# Recognition of YbgC by a minibinder

A tryptophan in the C-terminal tail of the bacterial acyl-CoA thioester hydrolase YbgC marked the site studied here. Nearby lay nonpolar helical surfaces and an exposed strand edge bearing arginines.

Target sequence: MSERHRFDVRVYYEDTDAAGIVYHANYLKFAERARTEMLRALGLDQETLARCCGVRFVVRRCRAEFLAPARLDDRLTVETAIRRIRGARMWLQHEVWAAGRHVAELEVEIVAIDANMRPVRMARVPILAPLAAAAGDAAEVRRGEDPEWIR

Starting 69-residue minibinder: RREREIEGFLPVRVEKPDGTVTYVIVFKFLVRDLETGEEEVEFFIRAPSRPITRAEAEEEGREYVRRLQ

Predicted complex (target, then binder):
Amino acid sequence: MSERHRFDVRVYYEDTDAAGIVYHANYLKFAERARTEMLRALGLDQETLARCCGVRFVVRRCRAEFLAPARLDDRLTVETAIRRIRGARMWLQHEVWAAGRHVAELEVEIVAIDANMRPVRMARVPILAPLAAAAGDAAEVRRGEDPEWIR
Amino acid sequence: RREREIEGFLPVRVEKPDGTVTYVIVFKFLVRDLETGEEEVEFFIRAPSRPITRAEAEEEGREYVRRLQ
């Protein structure tokens, strides 16, 4: 059982090439939608961040592996996990599944930026700070402020 | 190919712009690649459908850990 955020996508004709196979670039779009909805569930939708804090996310890097084809009318599930938050950056993993078959995997690095396109440390943004503390690298919390994880 | 072991969870306070306070639950997993032996950390986030207290989030997290054991 996965506690990852799940976002379901039905493959439509527009998502496929002539053979009815999902064109690889569309996995980035599915992942972006899934990531957006995960953040929205946390109260961190992009409109709120922009309005309240002048912050938005941009993708800096994306690495994708295409493991198996997905076809027209497949129901895909995109699972999203946060790997790390450091400074202005967040690393996420997206796994794309079709009925239990692993069809794609994406690693995405996003950056929080202000209106002047300058990086903004997530710990300095009030609504992001708790998430940054929870998902921070232990080595990055050298000021003696490690979260006390409940076992 | 990958083995996940839960290391713990943490209730995290979220205050929305309208002043509403709720909690989400962050689960921390150690992920080991069984072929390379490499270890990574993954954080899985559960956001309740309604606002909950820290105590409710903690109870939900403990229940999840019990089910994994």

The binder surrounded that tryptophan, target W149, with L10, V26, K28 and F43, and its third strand paired with the backbone of target I82. All structures and binding outcomes described here were computed, and none was measured.

## 1. F43L and F44H

The first design carried F43L and F44H in the third strand. Binder F43 had touched target I82, R83, A135 and W149, and F44 had met target E3, R4 and A81. With both mutations, the complex was predicted to form more readily, and this became the running best.

L43 kept the backbone hydrogen bond to target I82 and fitted against A134 and A135, while H44 retained target E3 and R4. Leucine may have suited the tight space, and histidine its charged neighbours, but their contributions were not separated.

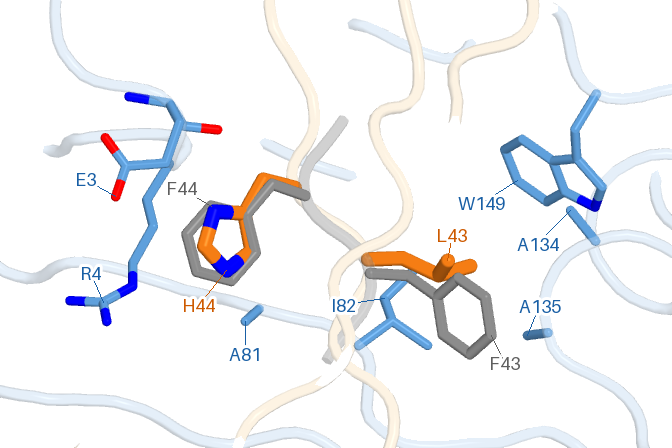
F43L and F44H near target E3, R4, I82, A134 and A135, with old side chains gray, new ones orange and target residues blue. These views use one predicted model apiece and draw its polar contacts as dashes; the discussion ignores those that don't recur across predictions.

## 2. R2H and I45Y

R2H replaced a positive charge near target R83, and I45Y enlarged a side chain resting on target M38 and L42. The prediction was essentially no change in binding, so neither was kept.

The binder shifted, leaving H2 without a steady partner and Y45 against target I82 and L131. One nonpolar contact patch apparently substituted for another.

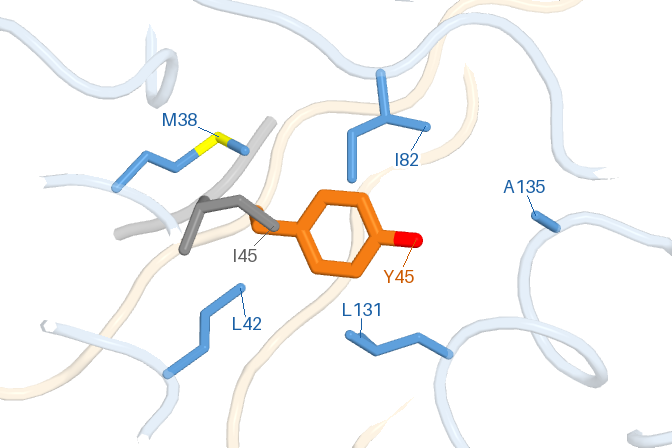
I45Y among target M38, L42, I82 and L131.

## 3. L10G and E42K

L10G removed a side chain touching target P147 and W149, while E42K reversed a charge paired with target R4 and R83. Relative to the running best, they made the modelled interaction far weaker.

No reliable bound arrangement emerged. Lost nonpolar contact, a floppier strand and repulsion from the arginines were all plausible causes.

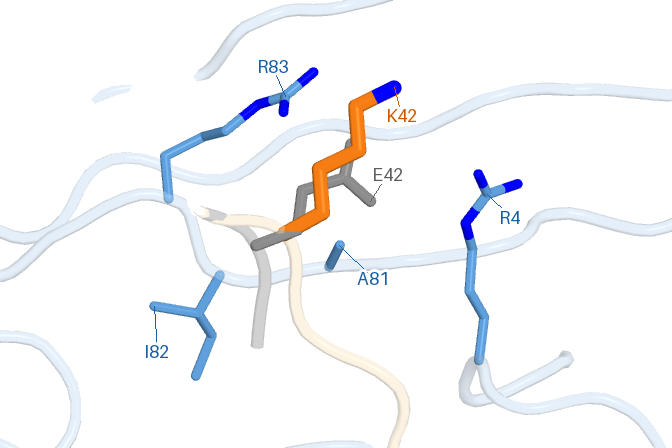
E42K laid onto the earlier design's pose, beside target R4 and R83.

## 4. F29Q and E40K

F29Q altered a second-strand residue with no steady target contact, and E40K replaced the salt-bridge partner of target R83. For this variant, binding was expected to decrease relative to the running best.

The binder could not be placed with confidence. Lysine may have repelled the arginine, or losing phenylalanine may have unsettled the binder's own fold.

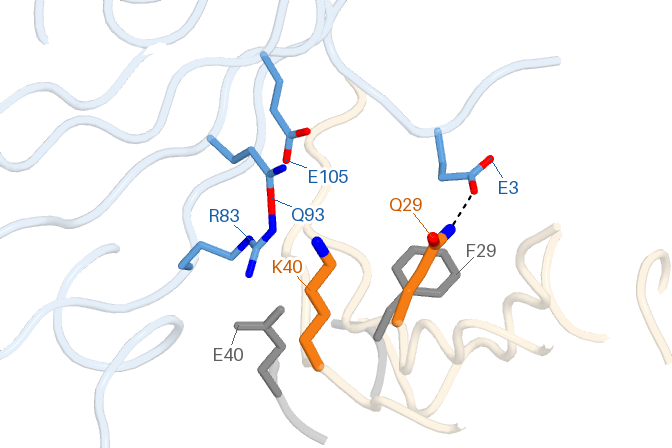
E40K and F29Q with target E3, R83, Q93 and E105.

## 5. G8M and E58F

G8M added a side chain where the first strand grazed target W149, I150 and R151; E58F changed a helix residue lying against target I150. With these mutations, the complex was predicted to form less readily.

Its geometry was uncertain, so crowding of the target's tail remained only a conjecture.

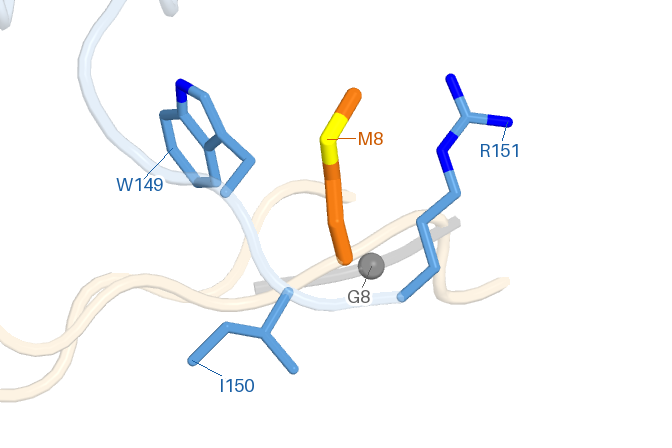
G8M beside target W149, I150 and R151.

## 6. E40K and E58Y

E40K and E58Y replaced the glutamates that met target R83 and I150, respectively. The computed result was a worse binder.

Again there was no dependable pose. Both designs containing K40 had lost ground, suggesting that positive charge was unwelcome beside the arginine, although each carried a second mutation.

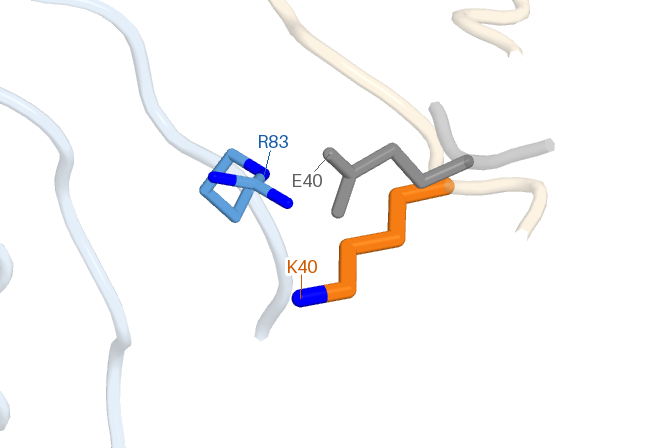
E40K beside target R83.

## 7. F29W and H44R

F29W enlarged a residue lacking a steady target partner, and H44R replaced the histidine against target E3 and R4. Together they made the predicted interaction weaker than that of the running best.

The model gave no trustworthy contacts to explain this. Tryptophan's bulk or arginine's approach to target R4 could have contributed.

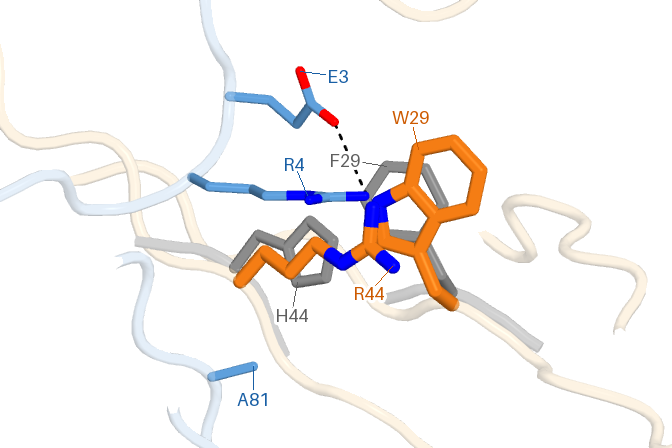
H44R and F29W with target E3, R4 and A81.

## 8. V12M and E40D

V12M lengthened a first-strand residue with no lasting target contact, while E40D shortened the acid paired with target R83. Binding was expected to increase greatly, and this design became the running best.

M12 reached target P130, and D40 formed a salt bridge with target R84. Methionine's nonpolar reach, the repositioned carboxylate or both could have supplied the gain.

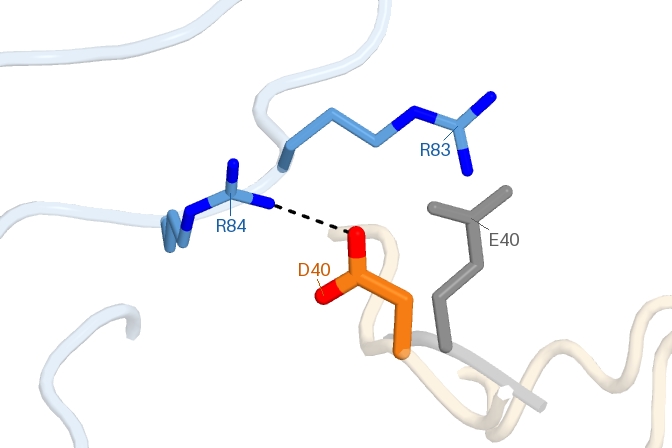
E40D with target R83 and R84.

## 9. E7L and Y64F

E7L changed a residue that only brushed target R151, and Y64F removed the hydroxyl from a helix residue against target E3. The complex was predicted to form about as readily, and the running best stood.

Both contacts persisted, suggesting that neither the charge nor the hydroxyl contributed much.

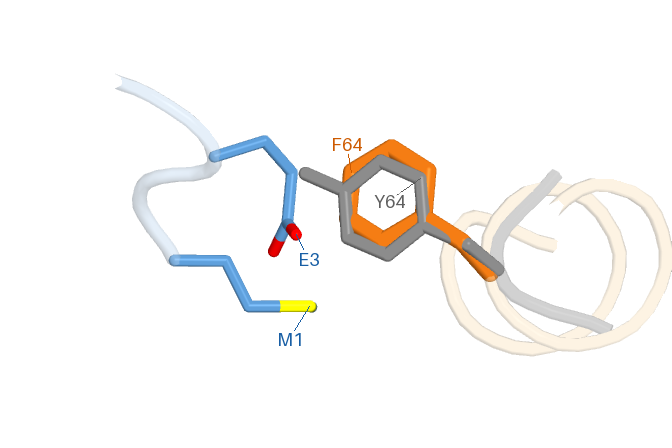
Y64F near target M1 and E3.

## 10. F9R and F29L

F9R replaced a residue that held target I150 through both backbone and side chain; F29L shrank one without a steady contact. The prediction was a worse binder.

R9 preserved both interactions and L29 skimmed target E3, but binder E58 lost touch with I150. Arginine may have been a poorer neighbour for isoleucine, or the binder may have needed F29 internally.

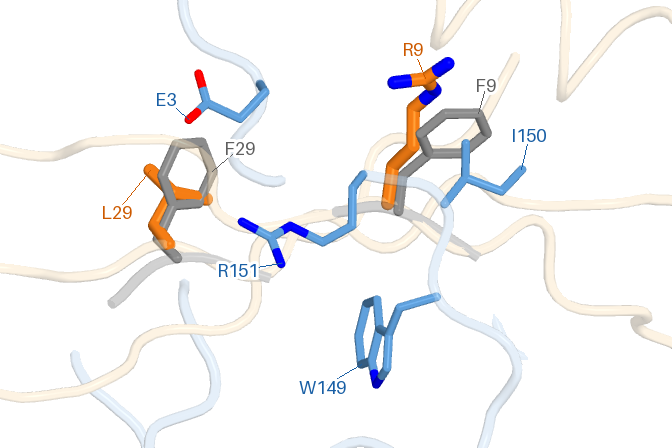
F9R and F29L with target E3, W149, I150 and R151.

## 11. M12V and L43F

M12V and L43F restored two starting residues. Binder M12 had touched target P130, and L43 had sat against target A134 and A135. Relative to the running best, the reversions made the modelled interaction much weaker.

V12 still reached the proline and F43 regained its original partners, but binder E42 lost its salt bridge to target R4. The larger ring's wider contacts apparently did not ensure a better fit, though either reversion could have been responsible.

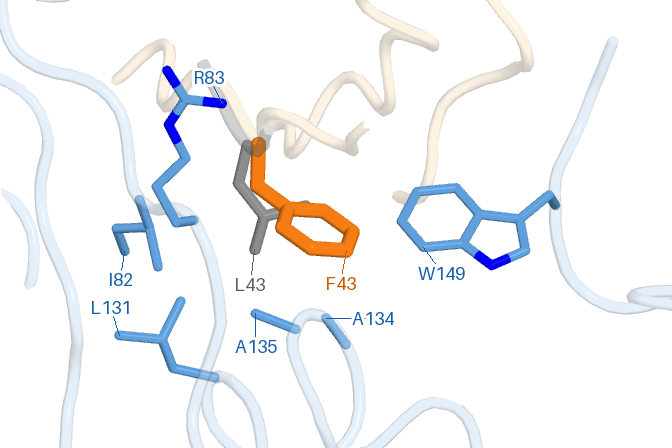
L43F among target I82, R83, A134, A135 and W149.

## 12. L10I and Y64F

L10I reshaped the side chain against target P147 and W149, and Y64F trimmed the ring beside target E3. Binding was expected to stay roughly level with the running best, which was retained.

I10 kept both partners, and F64 also reached target M1. These conservative exchanges probably preserved the packing that mattered.

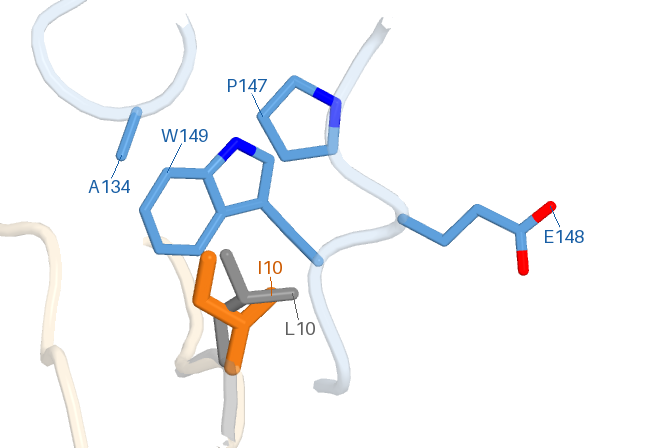
L10I beside target P147 and W149.

## 13. E7L and V41T

E7L altered the residue glancing off target R151, while V41T added a hydroxyl where the third strand lightly met target I82 and R83. With this pair, the complex was predicted to form more readily, giving a new running best.

T41 hydrogen-bonded to the backbone of target R83 and touched A138, and binder K28 gained hydrogen bonds to the backbone of target A134 and G136. L7 remained peripheral, so threonine was the likelier contributor, although it was not tested alone.

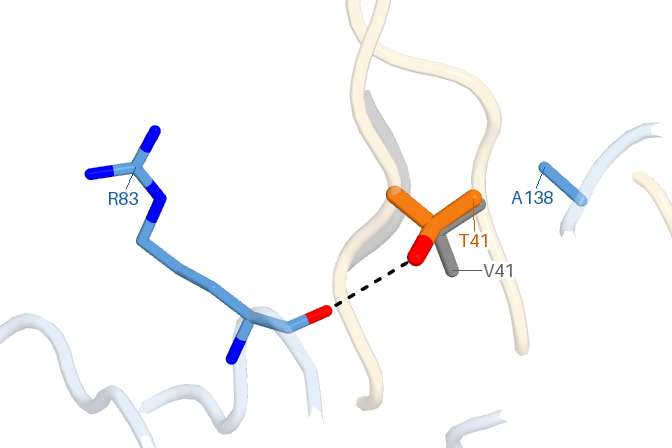
V41T with target R83 and A138.

## 14. D40E and H44R

D40E lengthened the acid that by now bridged target R83 and R84, and H44R replaced the neighbour of target E3 and R4. The model indicated no appreciable change in binding, and neither mutation was adopted.

E40 paired with target R83, and R44 with target E79 despite lying near R4. The hydrogen bonds from binder K28 and T41 disappeared, so gains and losses may have cancelled.

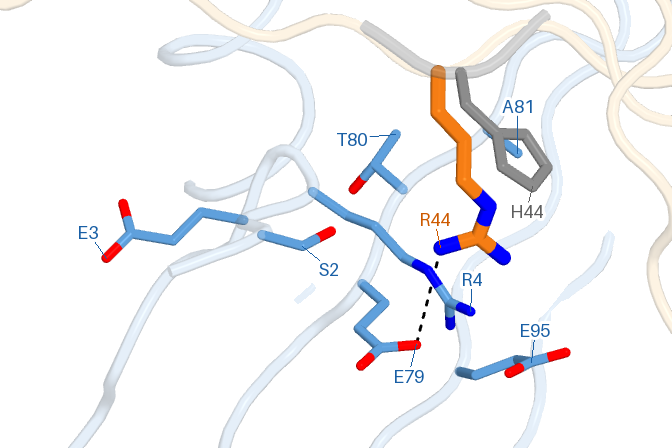
H44R near target E3, R4 and E79.

## 15. K28S and R46H

K28S shortened the lysine that bonded to target A134 and G136 and lay along V141 and W149. R46H replaced the salt-bridge partner of target E3. They made the predicted interaction weaker than that of the running best.

S28 retained only the tryptophan contact, while H46 traded the salt bridge for a hydrogen bond to the backbone of target S2. Lost reach or charge at either position could explain the decline.

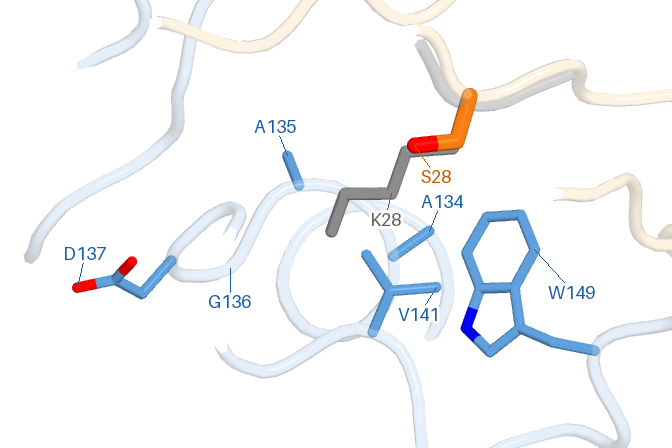
K28S with target A134, G136, V141 and W149.

## 16. P11M and E42T

P11M changed a proline scarcely touching target I150, and E42T removed an acid that paired with target R4 and contacted A81. Binding was expected to remain about level, leaving the running best in place.

M11 settled against the isoleucine, whereas T42 only grazed target I82 and R83. The salt bridge was either dispensable or offset by new contacts.

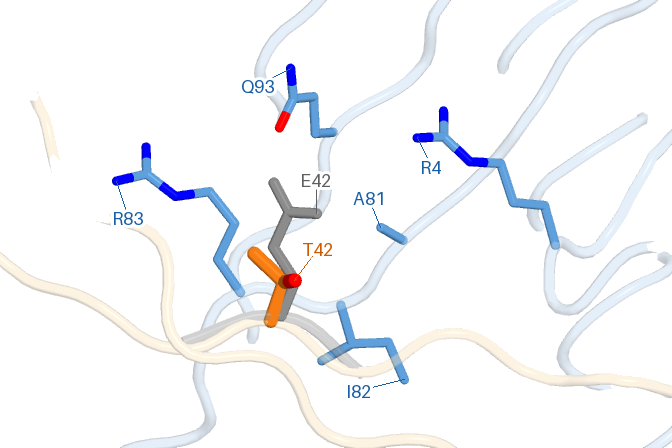
E42T near target R4, A81, I82 and R83.

## 17. L10P and Y64F

L10P put proline into the first strand where leucine touched target W149, and Y64F again changed the ring against target E3. The complex was predicted to form far less readily.

F64 touched target M1 and E3, but P10 had no steady partner. Binder F9 lost its backbone bond to target I150, and binder V26 left the tryptophan. Since Y64F had twice been tolerated, proline, which lacks a backbone amide hydrogen, probably disrupted the strand.

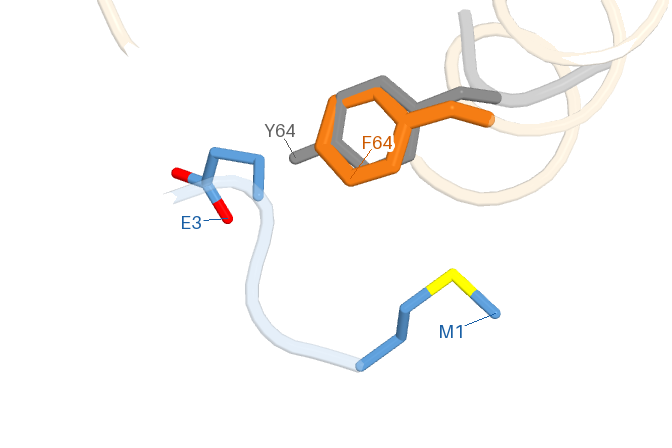
Y64F beside target M1 and E3.

## 18. P11A and R46F

P11A replaced the proline at the fringe of target I150, and R46F removed the charge paired with target E3. The prediction was little change in binding, and the running best stood.

A11 made no steady contact, while F46 still leaned on the glutamate. That salt bridge therefore seemed inessential, pointing to K28S as the likelier liability in design 15.

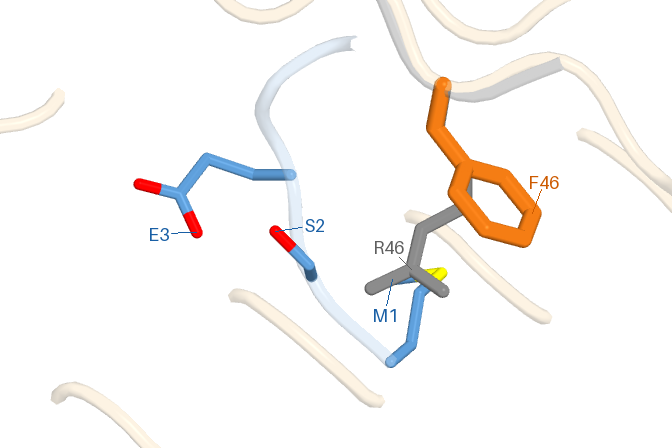
R46F with target M1, S2 and E3.

## 19. R2F and K28L

R2F removed the positive charge near target R83, and K28L replaced the lysine that spanned target V141 and W149 and bonded to A134 and G136. Relative to the running best, they made the computed interaction weaker.

F2 found no steady partner. L28 contacted target A138, V141 and W149, but its side chain could not donate hydrogen bonds, and binder V26 lost the tryptophan. As with serine, the missing amino group was a likely cause.

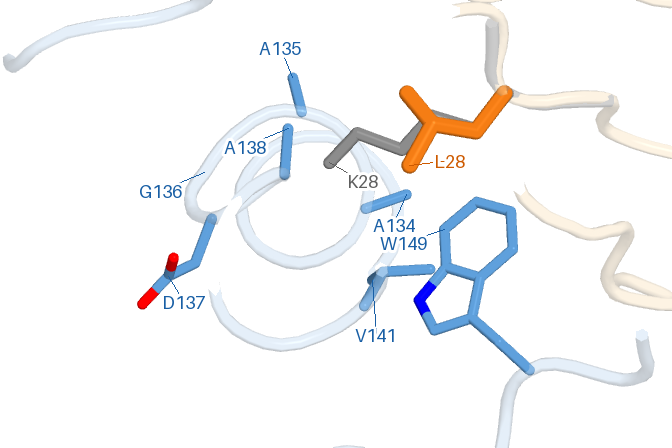
K28L among target A134, G136, A138, V141 and W149.

## What the target wanted

The best design overall was design 13, which carried E7L, V12M, E40D, V41T, F43L and F44H. It was predicted to bind far better than the start, with a confidently modelled interface.

Final sequence: RREREILGFLPMRVEKPDGTVTYVIVFKFLVRDLETGEEDTELHIRAPSRPITRAEAEEEGREYVRRLQ

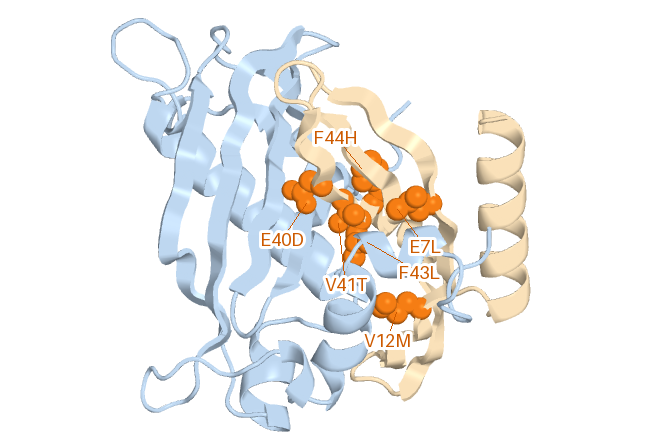
The final complex, with the target pale blue, the binder pale orange and side chains that differ from the start as orange spheres.

The predictions favored backbone pairing from binder F9, L43 and I45 to target I150, I82 and H5, respectively. Around this framework they favored leucine or isoleucine at binder position 10 against target W149, and the combination of M12 and L43 against target P130, A134 and A135. The preferred polar groups on the binder were an acid at 40 facing target R83 and R84, and the donors K28 and T41 reaching the target backbone. Binder positions 11, 46 and 64 were more permissive.

The predictions disfavored glycine or proline at binder position 10, lysine at 40 or 42, and replacement of K28 or F29, although F29 had little contact with the target. Because mutations always came in pairs, each single-residue preference remained an inference.